Mutations in a minibinder against a Cyanobium response regulator

Target, a response regulator from an unclassified Cyanobium, possibly a single domain of it: MSGHQKHLSVAVVDDDPRIRELLALELADLGSTATVYASAEELLVDPQCPGFDLLLLDLVLPGIDGFKALQRLRAKGHQGQIVIISANWNLGRSQQLIAAGANDYIVKTSLLEQLPELLANLLPGLKPCPGQERALQSA

Starting minibinder, 87 residues: DDEEFYEDMKEMFIKAAERAVEAMEKKPSKDARKALRELKDDFRRMYKALEESKEKLENGEEPDEEVIKDMVLALLYLKRFIRKLAQ

Here is the predicted structure of the unmutated complex.
């Protein structure tokens, strides 16, 4: 399934320190560098913020919540991938999140299974074999 | 919606238990026995929390957000523990 190795920079925003630790460990196992934040405020003021390849952004946060943080990130021109993560399945907000610029919405209980593919999809082919140009075009 | 959440959580714990059994069969060890004890304790806690949440829903109450958060954390830790045991 996953065969590509890239050193992606990933930000994890979650107010639970155990989630931050767990996701940092999982990302390290997958060859990515994780930077963890306890709040959206901490992420938004960090000058490193524009450089992250992927933001895993918890929806329910104290202070600035994940929806407001998403809106601010996109309004500031953040171009990286933003994936909203949530503990709660009963969110009728997935369409609002995508419309606000989220690339995906993932329930935390399914996150560990989806991380490898999520990271692999962020690795564009650098020097593809001749046949792979057609795959890029069909996207 | 709340009933769908409850059923989804139950299914996820059942699947995690199945994966734990598979991992222990592939790599039996002192670590596997420890993981089995922890899985049984985690399952008991999750079952009790799910029953309490169901009773709240039947009584027209919302389940405590901290209970939901704790259940999610427990499942994530269990999944990682099973995977690390299988490595």
């Amino acid at each position: 399934m996953s065969g590509h190795q890239k050193h992606l920079s990933v930000a994890v925003v979650d107010d639970d320190p155990r989630i931050r630790e767990l996701l940092a460990l999982e990302l390290a196992d997958l060859g990515s560098t994780a930077t963890v934040y306890a709040s959206a405020e901490e992420l938004l003021v960090d000058p490193q913020c524009p450089g992250f390849d992927l933001l895993l952004l918890d929806l329910v946060l104290p202070g600035i919540d994940g929806f407001k943080a998403l809106q601010r990130l996109r309004a500031k021109g953040h171009q990286g991938q933003i994936v909203i993560i949530s503990a709660n399945w009963n969110l009728g907000r997935s369409q609002q999140l995508i419309a606000a610029g989220a690339n995906d919405y993932i329930v935390k209980t399914s996150l560990l299974e989806q991380l490898p593919e999520l990271l692999a999809n962020l690795l564009p082919g650098l020097k593809p074999c001749p046949g792979q140009e057609r795959a890029l075009q069909s996207a | 919606d709340d009933e769908e959440f409850y059923e989804d959580m139950k299914e996820m714990f059942i699947k995690a238990a199945e994966r734990a059994v598979e991992a222990m069969e592939k790599k039996p060890s002192k670590d596997a026995r420890k993981a089995l004890r922890e899985l049984k304790d985690d399952f008991r806690r999750m079952y009790k929390a799910l029953e309490e949440s169901k009773e709240k829903l039947e009584n027209g109450e919302e389940p405590d957000e901290e209970v939901i958060k704790d259940m999610v954390l427990a499942l994530l830790y269990l999944k990682r523990f099973i995977r690390k045991l299988a490595q």

The site spans helical target residues from R18 to D29 and from K108 to E113, with nearby loops. The binder's third helix lays V72, L73, L75, L76 and Y77 against it, bordered by salt bridges from D70, K79, R80, R83 and K84. Its first helix reaches target W89 and T109. All structures are predictions, and the binding outcomes are computed from them rather than measured.

K69→L/V72→A/L73→E/L76→I yields a binder predicted to grip the target far less firmly than the starting design, which remains the current lead. No reliable pose emerges. In the lead, binder V72 rests on target K108 and T109, L73 on R18, and L76 on L22 and L112. Shrinking, charging and reshaping these side chains together may disrupt the nonpolar face of the third helix.

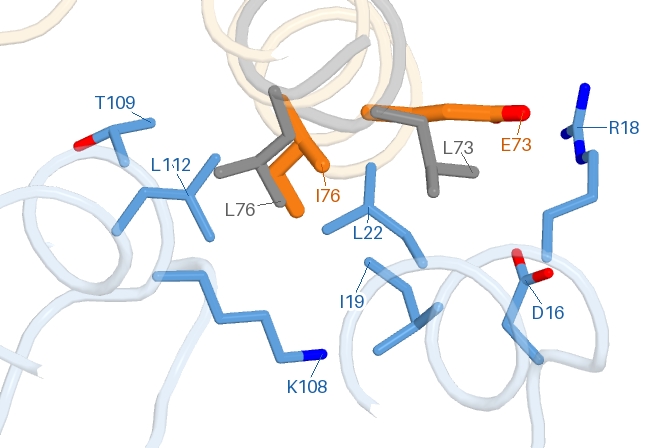
L76→I and L73→E laid onto the earlier pose near target R18, L22 and L112, with old side chains gray, new ones orange and target residues blue. Only one of the repeated predictions is pictured each time, with dashes for its possible hydrogen bonds; the text counts only contacts that most of the models share.

The D1→Y/F5→E/V72→Y variant is predicted to bind worse, and its placement is uncertain. Binder D1 has no stable contact to lose, but glutamate removes the ring that F5 sets against target W89, and tyrosine may crowd the space V72 occupies beside target K108 and T109.

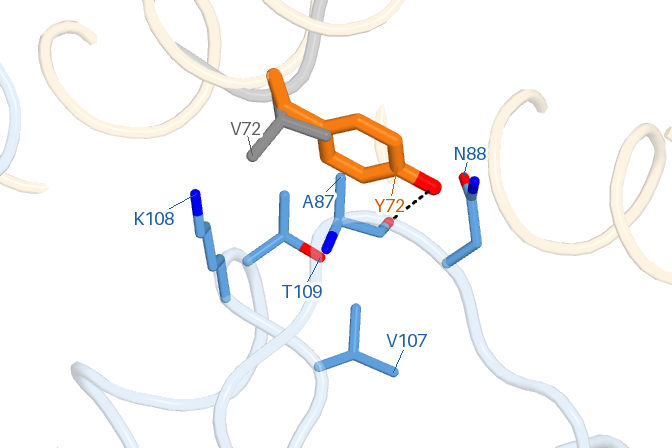
V72→Y near target A87, K108 and T109.

L73→V is probably a better binder in the model and becomes the current lead. Valine keeps the contact with target R18 and adds I19, while binder M9 gains target T109 and F5 leaves W89. The shorter side chain may let the helix settle more snugly.

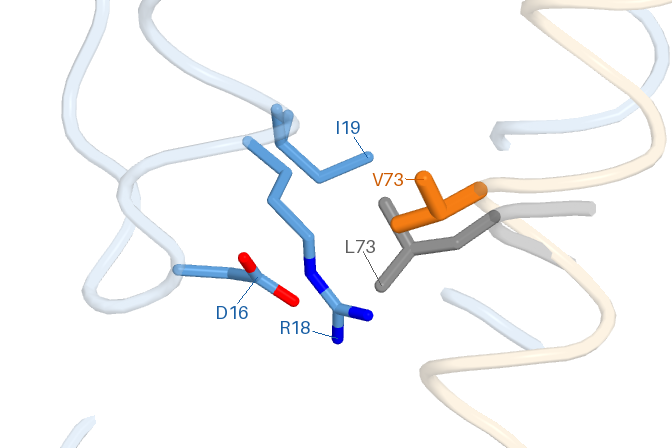
L73→V near target D16, R18 and I19.

For L76→D/K79→H, the computed binding outlook is strongly negative, with no dependable pose. Aspartate puts a charge where leucine meets target L22, K108, T109 and L112. Histidine, shorter than lysine and mostly neutral, is unlikely to preserve both the salt bridge to target E113 and the hydrogen bond to the T109 backbone.

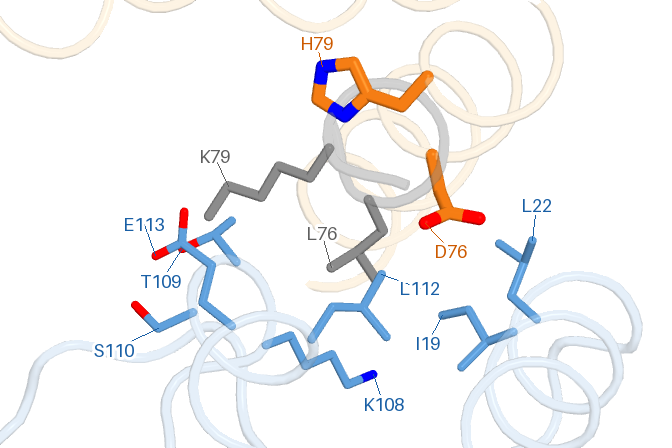
L76→D and K79→H near target L22, T109, L112 and E113.

With F5→W/L76→I/K79→R/R83→K, predicted binding worsens. Binder residue 5 moves from target A87 and N88 to W89, and I76 keeps L22 and L112 but loses K108 and T109. R79 retains its polar bonds without lying against target E113, and K83 still pairs with E26. Since the charges are conserved, poorer shape matching is a plausible cause.

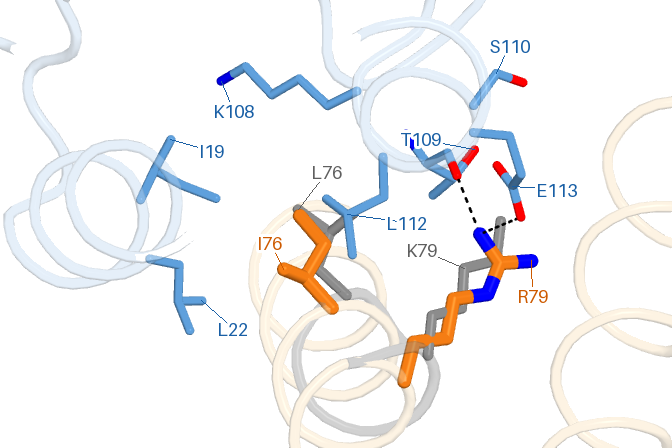
L76→I and K79→R near target L22, T109, L112 and E113.

Calculations indicate that E18→K is about neutral toward complex formation, and it is not carried forward. This first-helix binder position makes no lasting target contact with either charge. Elsewhere, binder Y77 gains hydrogen bonds to target E21 and the R18 backbone, while M9 loses T109.

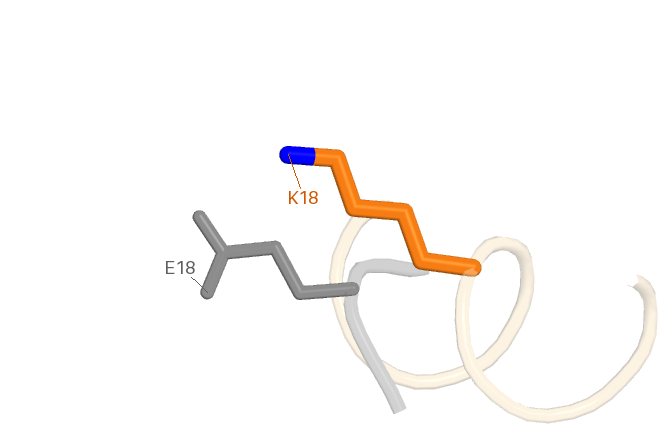
E18→K, with no target residue close enough to draw.

K69→I/R80→K/R83→Y gives a binder expected to hold the target less firmly than the current lead. Binder positions 69 and 83 lose salt bridges to target D15 and E26, respectively, and K84 loses its bridge to D29. K80 still pairs with target E26 and D29 but no longer rests on L25. Weaker pairing with this acidic patch probably contributes.

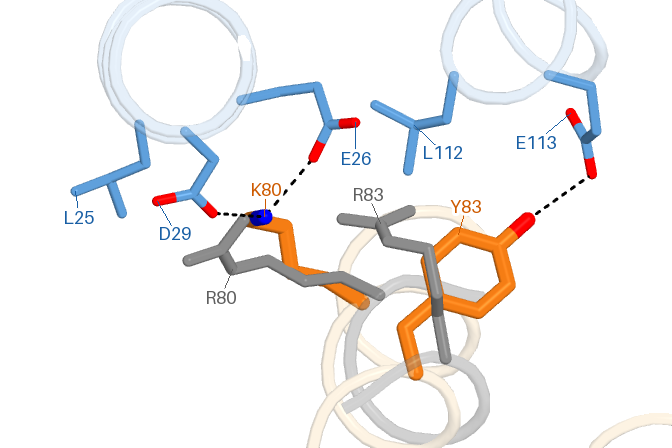
R80→K and R83→Y near target L25, E26 and D29.

The M12→K/K79→R/R80→N variant is modelled as binding far worse and finds no convincing pose. Lysine brings a charge to where binder M12 touches target T109, and asparagine lacks the charge and reach that R80 offers target E26 and D29. The contribution of R79 cannot be separated from these.

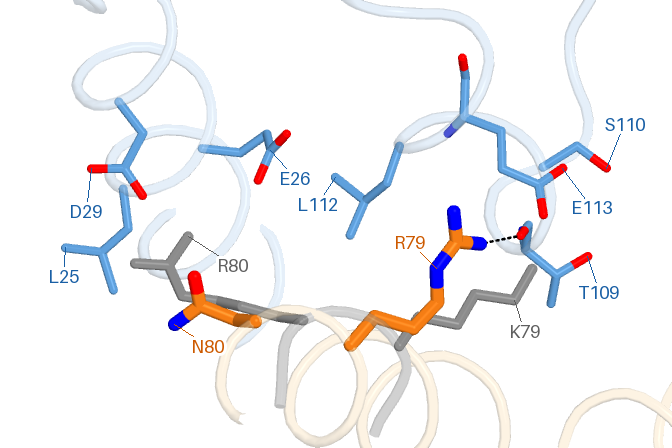
K79→R and R80→N near target E26, D29, T109 and E113.

F5→K/M9→Q/D70→S/L76→R is probably a much worse binder, with no trustworthy predicted arrangement. It makes three nonpolar contact residues polar or charged and removes the carboxylate paired with target R18. Arginine at binder position 76 would face target L22 and L112, where burying a charge is likely costly.

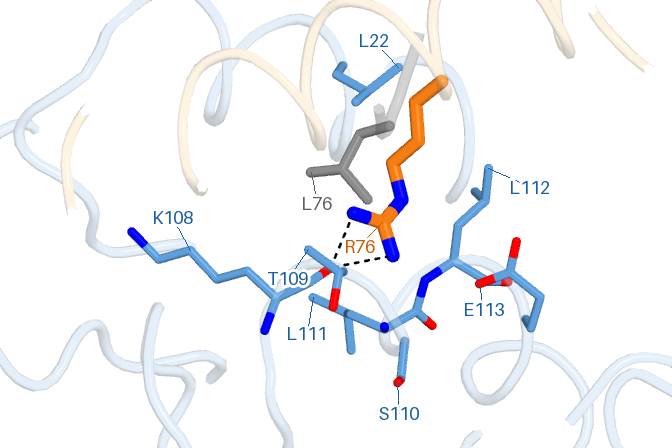
L76→R near target L22, K108 and L112.

The predicted outlook for M12→Q/V72→I/R80→H/K84→R is positive, and this design becomes the current lead. H80 gives up arginine's salt bridges but lies against target L22 and L25 and hydrogen-bonds to E26. R84 keeps the bridge to target D29, which binder R83 now joins. I72 retains target A87 and T109, while Q12 only grazes the surface. A polar ring may suit the boundary between leucines and acids, although no mutation is isolated.

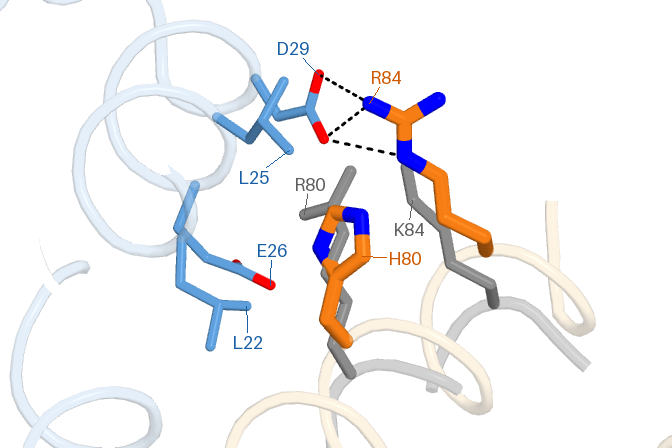
R80→H and K84→R near target L22, L25, E26 and D29.

Under V73→Q/L75→Y/L76→I/K79→R, computed binding worsens sharply and the pose becomes unreliable. Glutamine puts a polar group where valine meets target R18 and I19, and tyrosine adds bulk against T109. I76 and R79 have appeared together in a design that kept its pose, so the other two mutations are suspect, though the background differs.

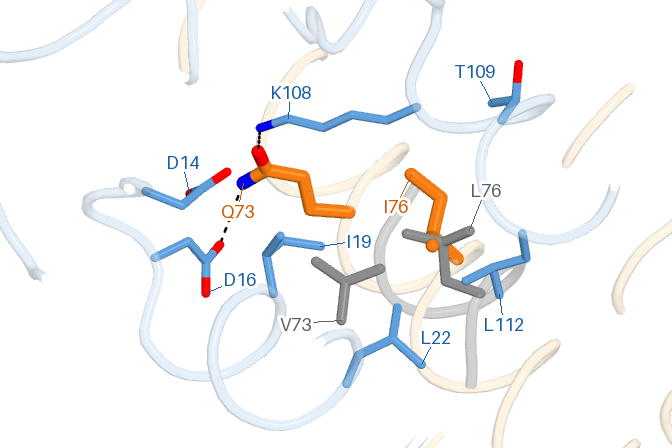
L76→I and V73→Q near target I19, L22 and L112.

Calculations indicate that D70→L/L76→K/R83→F strongly disfavors complex formation, leaving no credible pose. Leucine and phenylalanine cannot form the salt bridges from binder D70 to target R18 and from R83 to E26 and D29. Lysine again introduces a charge beside target L22 and L112.

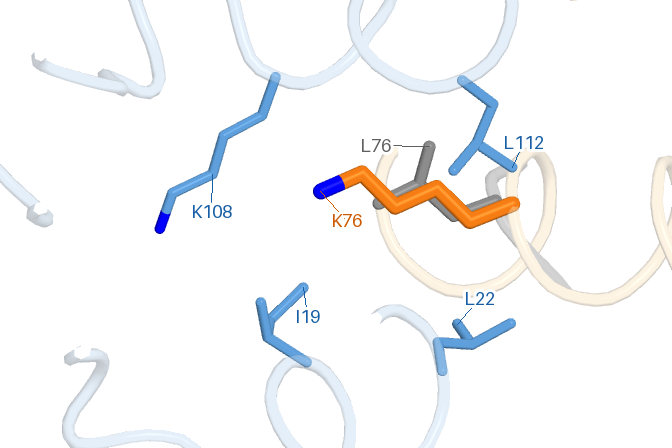
L76→K laid onto the earlier pose near target I19, L22 and L112.

K79→E yields a binder predicted to grip less firmly than the current lead. Glutamate touches target L112 but loses the salt bridge to E113 and the hydrogen bond to the T109 backbone. Binder R83 also trades target D29 for the L112 backbone. This single mutation suggests that the site prefers a positive hydrogen-bond donor here, since glutamate would repel target E113.

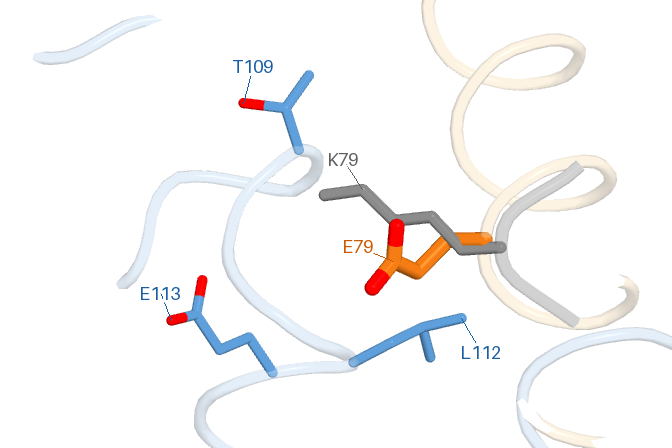
K79→E near target T109, L112 and E113.

The L75→S/Y77→F variant is expected to bind far worse and has no well-defined pose. Serine removes most of the side chain that meets target T109, and phenylalanine lacks the hydroxyl that bonds to target E21. Either loss could matter.

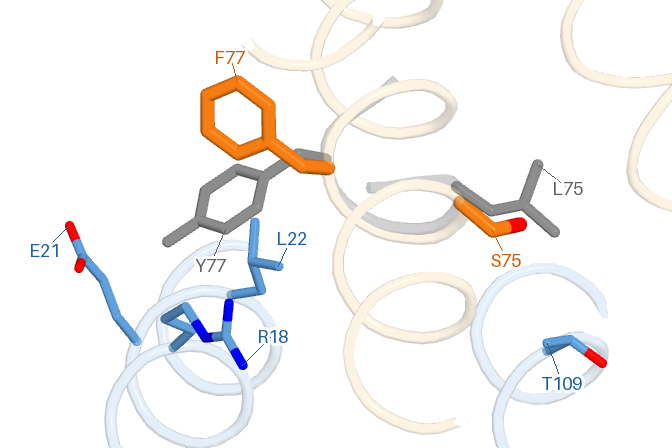
Y77→F and L75→S near target R18, E21, L22 and T109.

M46→F/K69→M/Y77→W probably improves binding, by calculation, and becomes the current lead. Tryptophan gives up tyrosine's hydrogen bond to target E21 for one to the R18 backbone, and spreads over E21, L22 and L25. Binder residue 69 shifts from target D16 to I19, while F46 in the second helix stays off the interface. Greater nonpolar coverage may explain the combined gain.

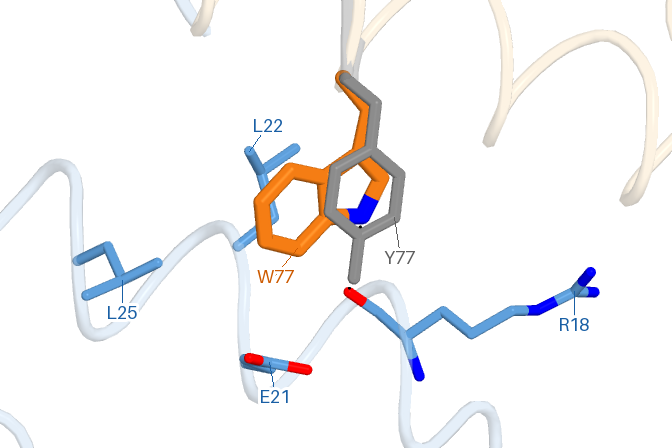
Y77→W near target R18, E21, L22 and L25.

For K15→R/R45→N, the modelled binding outlook is positive, and both mutations enter the current lead. These binder positions, in the first and second helices, have no persistent target contact before or after. The contacts do not explain the gain.

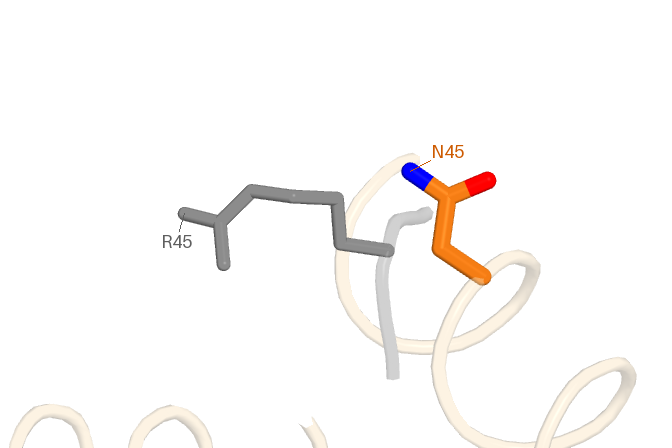
R45→N, with no target residue close enough to draw.

With Y6→A, predicted binding worsens greatly. Neither side chain at this first-helix position holds a contact with the target, yet binder M69 loses target I19. Tyrosine may support the helix bundle from behind the interface, but the one lost contact hardly accounts for so large an effect.

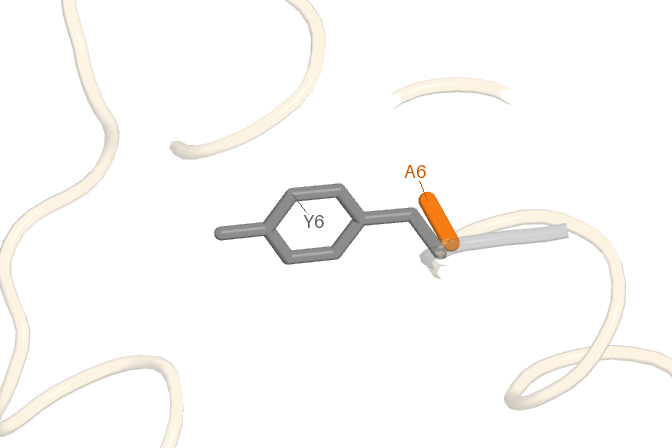
Y6→A, with no target residue close enough to draw.

Calculations indicate that F5→M/R33→A/D42→R/W77→Y strongly disfavors the complex. M5 keeps target N88 but loses A87. Y77 recovers its hydrogen bond to target E21 while losing L25 and the bond to the R18 backbone. Binder positions 33 and 42, in the second helix, remain off the interface. Reduced aromatic surface may contribute.

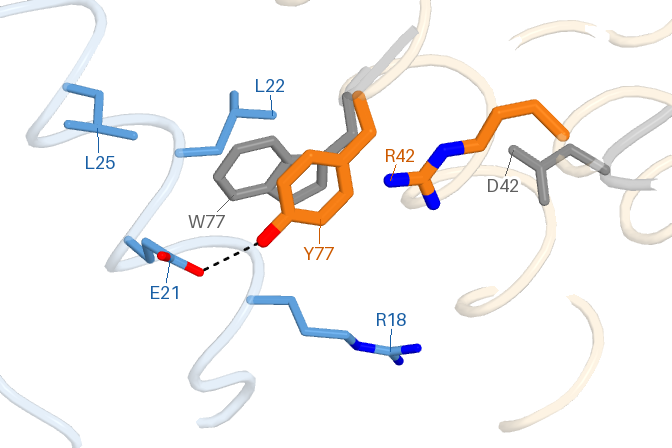
W77→Y and D42→R, with target R18, E21, L22 and L25.

F5→M/R33→A produces a binder predicted to hold less firmly than the current lead. M5 meets target N88 and W89 instead of A87 and N88, and A33 makes no stable contact. The drop is smaller than in the preceding design, suggesting that D42→R, W77→Y or both add a penalty of their own.

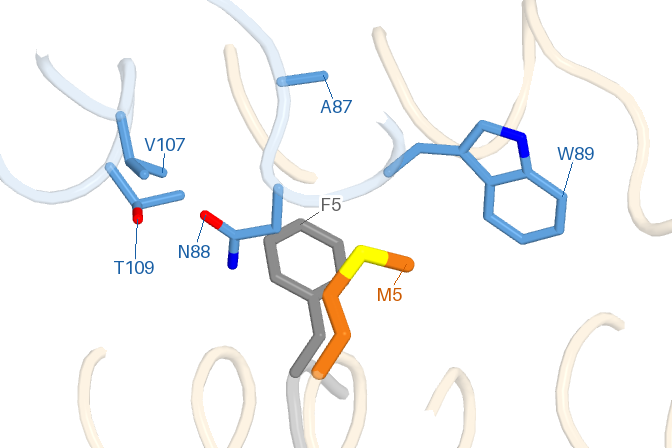
F5→M near target A87, N88 and W89.

The best design overall is the lead formed by K15→R/R45→N. It also carries M12→Q/M46→F/K69→M/V72→I/L73→V/Y77→W/R80→H/K84→R, has a confidently modelled interface, and is predicted to bind far better than the start.

Final sequence: DDEEFYEDMKEQFIRAAERAVEAMEKKPSKDARKALRELKDDFRNFYKALEESKEKLENGEEPDEEVIMDMIVALLWLKHFIRRLAQ

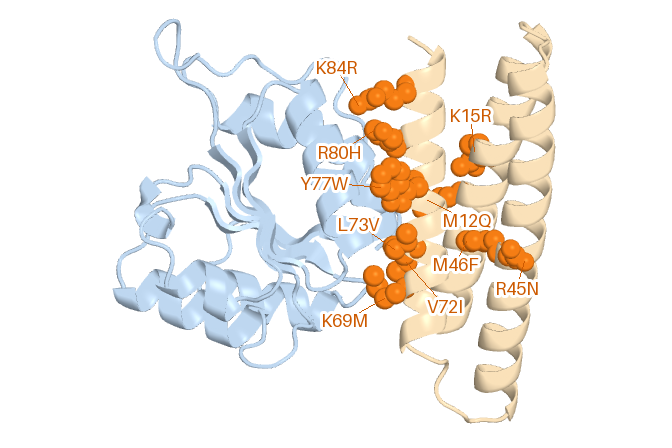
The final complex, with the target pale blue, the binder pale orange and side chains that differ from the start as orange spheres.

The predictions favor a binder helix with a nonpolar center: leucine at 76 against target L22 and L112, a compact valine at 73 against R18 and I19, and M69, I72 and L75 covering I19, A87 and T109. The best design adds tryptophan at 77 and histidine at 80 over target L22 and L25, each also making a hydrogen bond, with F5 from the first helix beside target A87 and N88. Around this center, the predictions favor complementary charges: binder D70 for target R18, K79 for E113 and the T109 backbone, and arginines at 83 and 84 for the E26 and D29 patch.

They disfavor an acid at binder position 79 and truncation of Y6, both tested alone. Designs that charge position 76, shrink or enlarge L75, replace F5 or remove the positive charge at 83 also fare worse in the calculations, although that evidence comes from combined mutations.